# Designing a minibinder against a bS18 acetyltransferase

The target was the [ribosomal protein bS18]-alanine N-acetyltransferase from Oceanospirillales. Its binding site spanned several strands, neighboring loops and part of a helix, with exposed hydrophobic side chains lying among charged ones.

Target sequence: MSDANVRLLQSDDLSVLIHLENLCFNASWSETQLQKQLNGERNIGFAYLINQKVSGFVIFSTLFDEAELLQIGIDPALQGQGLAGNLLTQAHRELQTRQITRILLEVRDSNRAAISLYHRLGYQQDGIRKGYYPAEQGAAGLGREDAVLMSCNL

Starting binder, 64 residues: QEEFDYSDADDEIAKELIEFFKELKAEIKDGDEPPPPGLYLLETQLEKYMEQNPGFKEYLESLQ

Modelled complex:
Amino acid sequence: MSDANVRLLQSDDLSVLIHLENLCFNASWSETQLQKQLNGERNIGFAYLINQKVSGFVIFSTLFDEAELLQIGIDPALQGQGLAGNLLTQAHRELQTRQITRILLEVRDSNRAAISLYHRLGYQQDGIRKGYYPAEQGAAGLGREDAVLMSCNL
Amino acid sequence: QEEFDYSDADDEIAKELIEFFKELKAEIKDGDEPPPPGLYLLETQLEKYMEQNPGFKEYLESLQ
Repeated sequence: MSDANVRLLQSDDLSVLIHLENLCFNASWSETQLQKQLNGERNIGFAYLINQKVSGFVIFSTLFDEAELLQIGIDPALQGQGLAGNLLTQAHRELQTRQITRILLEVRDSNRAAISLYHRLGYQQDGIRKGYYPAEQGAAGLGREDAVLMSCNL
Repeated sequence: QEEFDYSDADDEIAKELIEFFKELKAEIKDGDEPPPPGLYLLETQLEKYMEQNPGFKEYLESLQ
């Protein structure tokens, strides 16, 4: 069971998720892609609520005893309050009750804040995939960016 | 036959892996696009299954 400020995402959350997606990410998922992930049979997502308003979300894909964190977003106006960590802590508890024993994720090497958050939550680095991500718009050079692979045992 | 025709096997793990592989294969693109969501998860589970089922990789490749 989740705390009162976290609940499962539902298909009718699509509109608010489209809004949050565009606020949170430069290379956001399209509406079609977000709908696909929200409604995916293997996927489970969580909404973070402040005053009954969906203010953040996380989406996982699951397979057997593992899950992959696909996206996490918190309304940028609410940064610096530990909300992403709180959301993930509660999501991990729910995933554990669903027999998930390990969470996987991939993150751009340059995303130091996210990597630091994941370390504080008990994730460890498992490896690097060289040149995994295309360069973001406006990035210096035409190179590619490495992905840091991380996991957390639950 | 069970060792070679994973689609007809009573192995529910193999069936789920095949289904997920087919879903993600349709989304894989050449070039500079990021991998589809869920690919890392599939890869880790495939590695585990293939350790005990070495013919499975060749089977998946045959589904082209």

All structures and changes in binding described here were computed, and none was measured. At each step, mutations were made in the best design so far, called the reference, and the result was compared with it.

The starting binder touched the target with two helices and the loop between them. Helix 1 lay against the target's R42, L63 and F64, and the loop reached the target's W29, Y132 and R144. Helix 2 rested on the strands around the target's E66, E68 and L104.

## The loop and its flanking helices

Step 1 combined D32Q, G38R and E43F, and was strongly disfavored by the calculation. Removing the binder's acids cost the salt bridges from D32 to the target's R144 and from E43 to its R129. The new R38 packed against the target's S61, but binder P37 lost contact with the target's W29 and Q37. Both lost charge pairing and a loop disturbed by replacing glycine may have contributed.

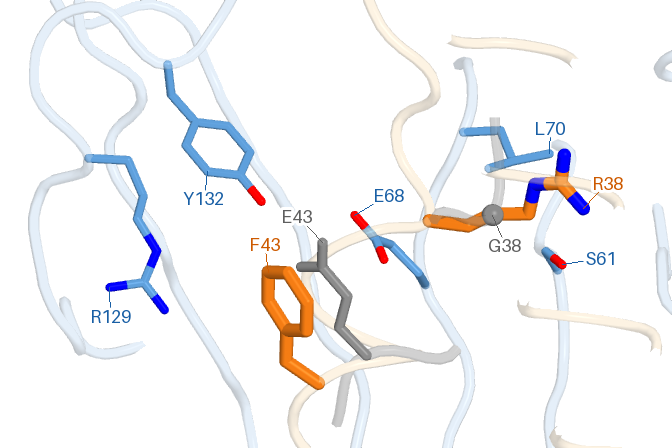
Binder mutations G38R and E43F near the target's S61, E68 and R129, with old side chains gray, new ones orange and target residues blue. These views use one predicted model apiece and draw its polar contacts as dashes; the text goes by what most predictions agree on, which may be fewer bonds.

In step 2, F20V, E33Y and P35N were predicted to strengthen binding. In helix 1, the smaller V20 kept contact with the target's R42 but no longer reached its L63. In the loop, E33 had only grazed the target's P134, whereas Y33 lay against the target's Q33, and N35 preserved the contact with its Y132. The added aromatic packing plausibly helped, although some helix 2 hydrogen bonds disappeared and no mutation was tested alone. This design became the reference.

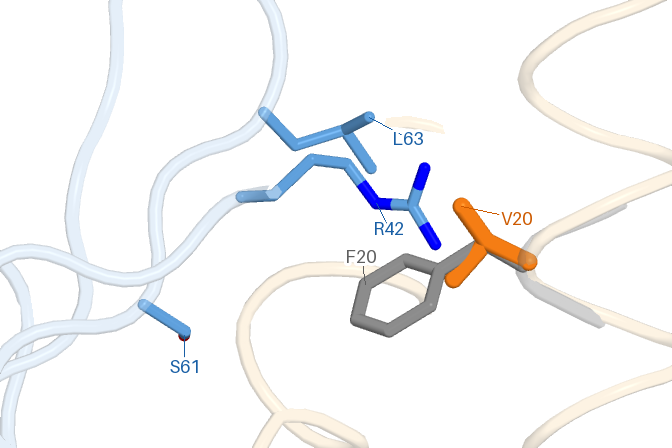
Binder mutation F20V beside the target's R42 and L63.

The loop mutations Y33M and P37E, in step 3, came out behind in the prediction. Methionine did not hold the tyrosine's contact with the target's Q33. Glutamate still touched the target's W29 and Q37, but gave up proline's contacts with its Q33 and L70 and approached its E68. Placing an acid beside another acid probably added repulsion to the loss of packing.

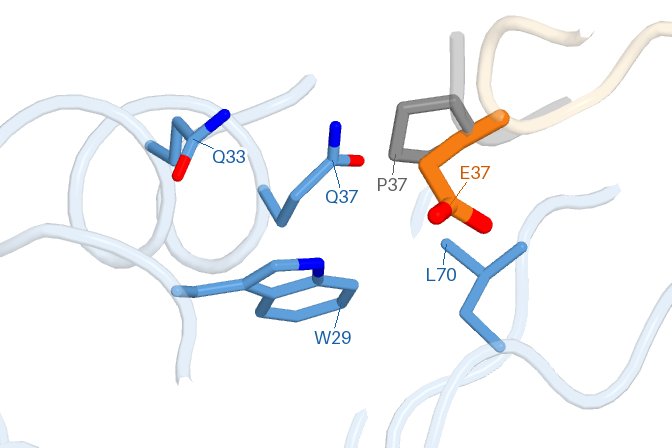
Binder mutation P37E among the target's W29, Q33, Q37 and L70.

Step 4 put I13Y and E23Y into helix 1, and the design was predicted to bind worse. Y13 packed on the target's F64, as isoleucine had. Y23 gave up the salt bridge to the target's R42 for a glancing contact with its K36. Binder E19 paired with that arginine instead, but this apparently did not compensate.

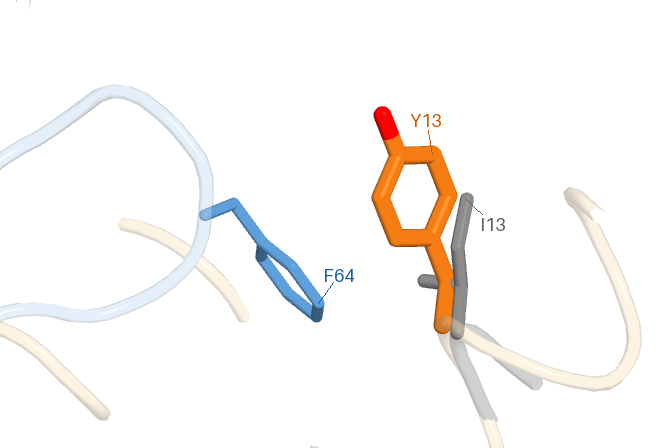
Binder mutation I13Y next to the target's F64.

The calculation favored step 5, which paired P34E with T44V. Loop residue P34 had no steady contact in the reference, while E34 formed a salt bridge with the target's R144. Nearby, binder D32 gained a backbone hydrogen bond to the target's Q33 and a salt bridge to its K36, and binder Y33 gained a hydrogen bond to its Q37. In helix 2, valine kept threonine's packing on the target's L104, presumably a good match for a nonpolar side chain. Both mutations were carried into the new reference.

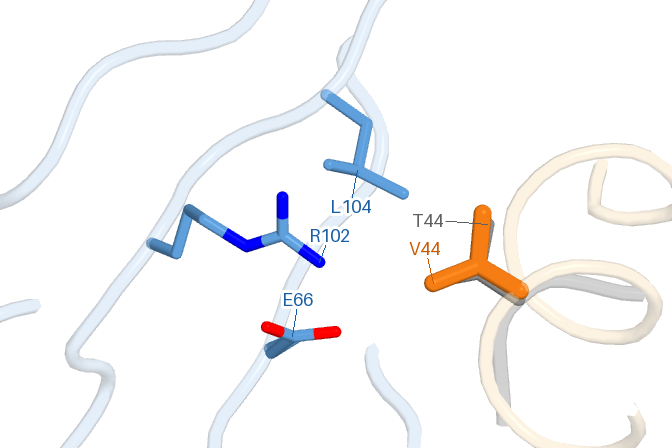
Binder mutation T44V near the target's E66, R102 and L104.

## The edges of the interface

Step 6, with A26E, D32E and S62T, left predicted binding about the same, so the reference stayed. Binder positions 26 and 62 had no lasting target contact before or after. The longer E32 kept aspartate's bonds to the target's Q33 and K36 and added packing on the former, while binder Y33 lost its hydrogen bond.

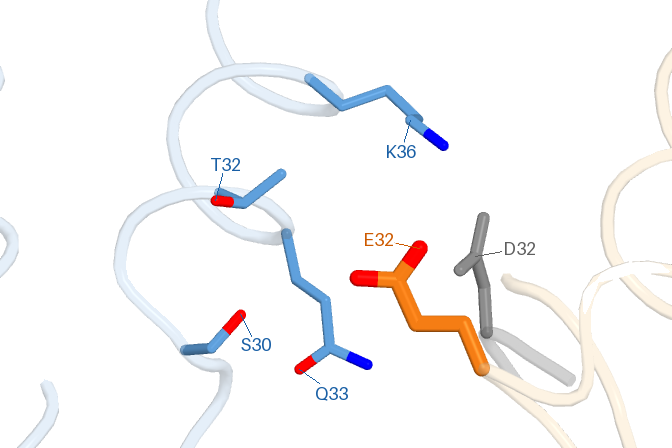
Binder mutation D32E near the target's S30, T32, Q33 and K36.

D32E and G55D, in step 7, were neither favored nor disfavored. Here E32 traded the salt bridge with the target's K36 for more contact with its Q33. Binder position 55, in a later loop, stayed clear of the target.

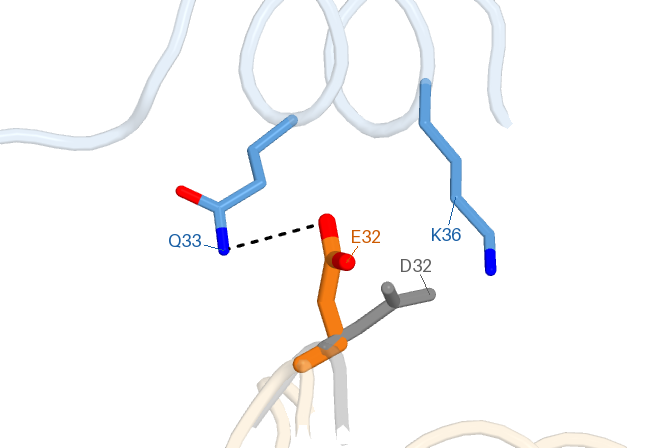
Binder mutation D32E beside the target's Q33 and K36.

In step 8, E16K and E19S came out level in the prediction. Lysine replaced the salt bridge to the target's R42 with a like-charge encounter, but packed on the target's L63 as well as its F64. Serine removed an acid that had sat close to the target's E41, and binder D32 lost its salt bridge. Gains and losses may have cancelled.

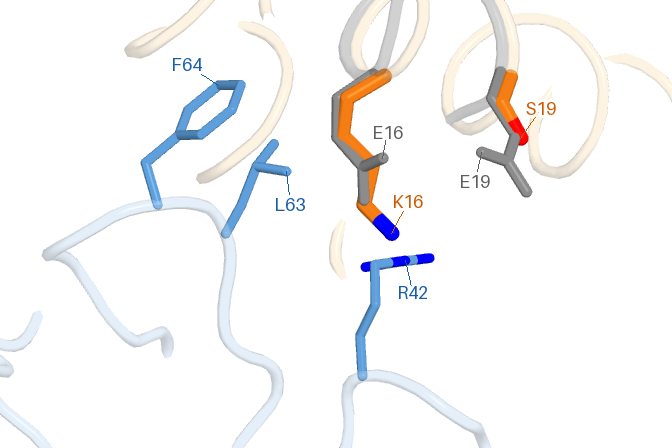
Binder mutations E16K and E19S, with the target's R42, L63 and F64.

Step 9 joined D32E, Y49L and G55D, and was predicted to weaken binding. E32 kept its bonds to the target's Q33 and K36, and neither of the other positions made steady target contact. The design differed from that of step 7 only by Y49L in helix 2, which implicated that mutation. The tyrosine may have supported the binder's own fold.

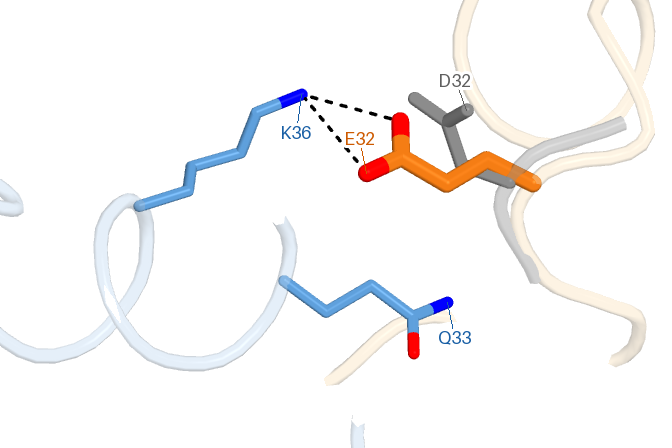
Binder mutation D32E, shown with the target's Q33 and K36.

With D32E and Y49L, step 10 fell far behind in the prediction. The contacts changed just as in step 9, including new packing of binder L17 on the target's L63, and did not explain the larger drop. Since D32E had been tolerated in other combinations, Y49L was again the likely cause.

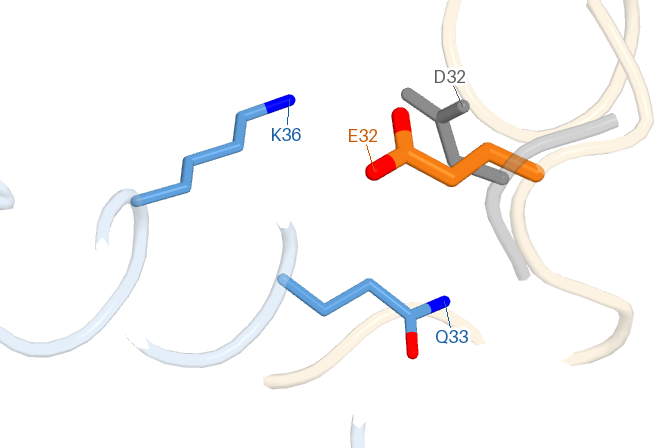
The target's Q33 and K36 around binder mutation D32E.

Step 11 tried E16K with L39Q and made no appreciable difference to predicted binding. K16 again sat near the positive charge of the target's R42, while packing on that residue and its L63 and F64. Lysine's long hydrocarbon stem may have offset the lost salt bridge. At the start of helix 2, Q39 only brushed the target's E68, as leucine had.

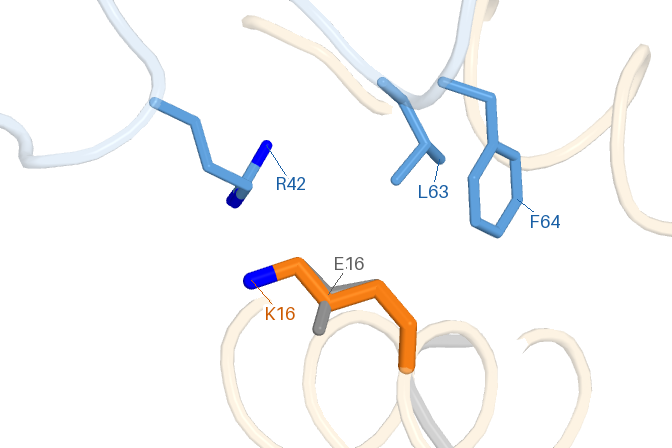
Binder mutation E16K against the target's R42, L63 and F64.

## Helix packing and neighboring positions

L17I and E34P were disfavored by the calculation in step 12. Isoleucine kept leucine's contact with the target's F64. Restoring proline removed the salt bridge to the target's R144, and the bonds that binder D32 and Y33 had gained in step 5 vanished too. This suggested that E34 helped position the whole loop, though a cost from L17I could not be excluded.

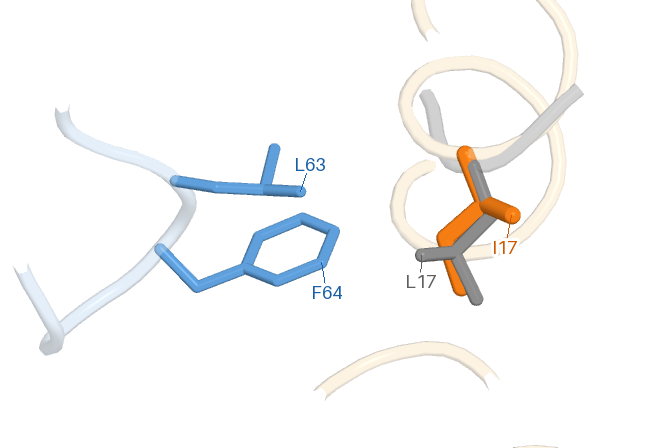
Binder mutation L17I near the target's L63 and F64.

Step 13, D32E with L39Q, was predicted to bind about as well as the reference. E32 preserved the bonds to the target's Q33 and K36, and Q39 remained at the fringe of its E68. Both mutations left the existing interactions largely intact.

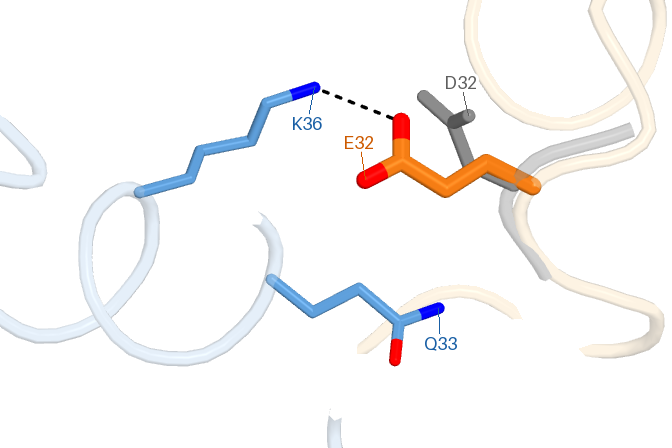
Binder mutation D32E facing the target's Q33 and K36.

In step 14, V20N, Y40F and E43D were predicted to bind worse. N20 still touched the target's R42, and D43 still paired with its R129. F40 kept tyrosine's packing on the target's L104, E106 and L149 and also reached its E68 and L105. The contacts thus offered no explanation. Asparagine and aspartate both suit helices relatively poorly, which may have mattered, as may the missing tyrosine hydroxyl.

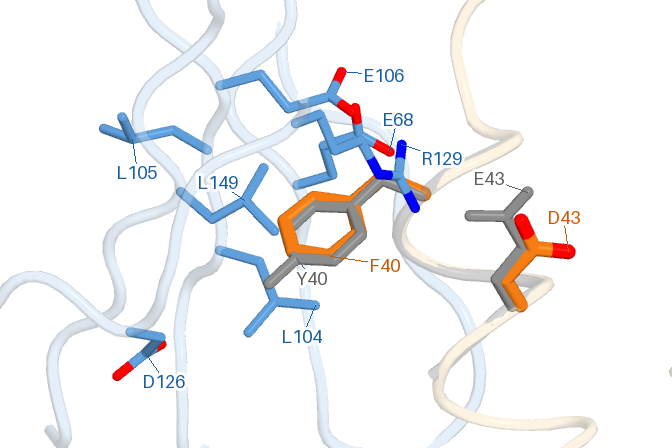
Binder mutations Y40F and E43D near the target's L104, E106, R129 and L149.

The prediction was essentially unchanged by A26E and L39Q in step 15. E26, like alanine, found no stable partner on the target, and Q39 again only skimmed the target's E68. Such peripheral positions appeared to accept polar side chains readily.

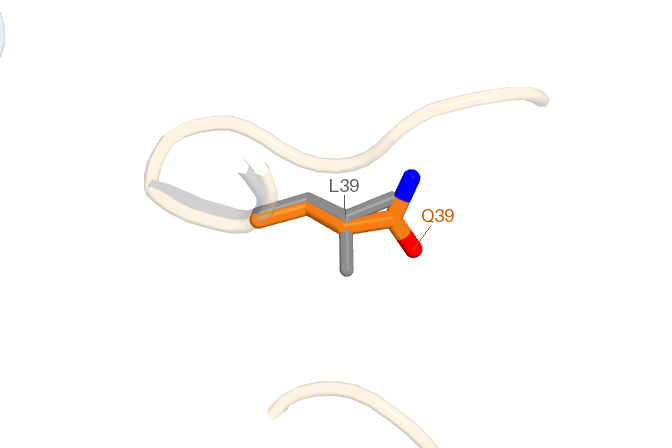
Binder mutation L39Q, with no target residue close enough to be drawn.

Step 16 brought E16K and D32E together and finished even with the reference in the calculation. K16 once more exchanged its salt bridge to the target's R42 for a like-charge approach and added packing on its L63. E32 held the same bonds as aspartate.

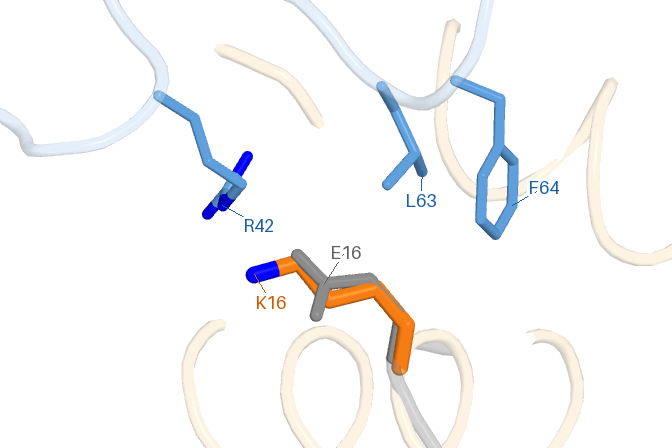
Binder mutation E16K alongside the target's R42, L63 and F64.

## The interface as a whole

The best design was the one from step 5, carrying F20V, E33Y, P34E, P35N and T44V. It was predicted to bind far better than the starting design, and its interface was modelled with confidence.

Final binder: QEEFDYSDADDEIAKELIEVFKELKAEIKDGDYENPPGLYLLEVQLEKYMEQNPGFKEYLESLQ

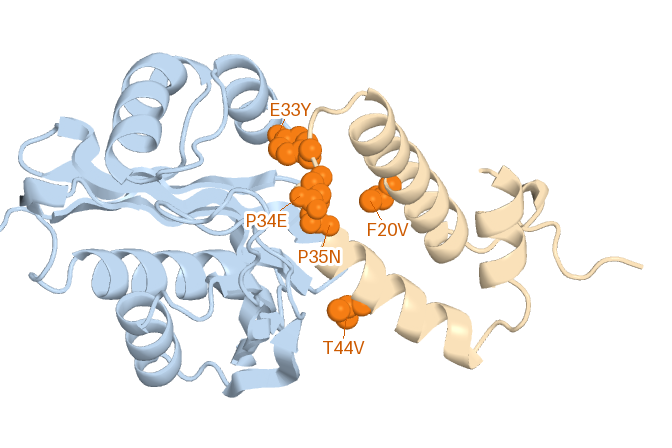
The final complex, with the target pale blue, the binder pale orange and side chains that differ from the start as orange spheres.

The predictions favored nonpolar packing bordered by acids facing the target's basic residues. In helix 1, binder I13 and L17 covered the target's F64, while V20 and E23 met its R42. In the loop, the favored binder had an acid at 32 for the target's K36, tyrosine at 33 for its Q33 and Q37, glutamate at 34 for its R144, and proline at 37 for its W29 and L70.

In helix 2, binder Y40 and V44 covered the target's L104, and E43 paired with its R129. Binder L41, Q45 and K48 supplied nonpolar, hydrogen-bonding and positive side chains around the target's L63 and E66, though they were never varied.

Binder positions 16, 19, 26, 39, 55 and 62 tolerated the changes tried, without predicted gain. The calculation disfavored designs that removed the acids at 23, 34 or 43, put an acid at 37, or replaced G38 with arginine, although each of these changes came with others. It also argued against replacing Y49 with leucine, even though that residue had no steady contact with the target.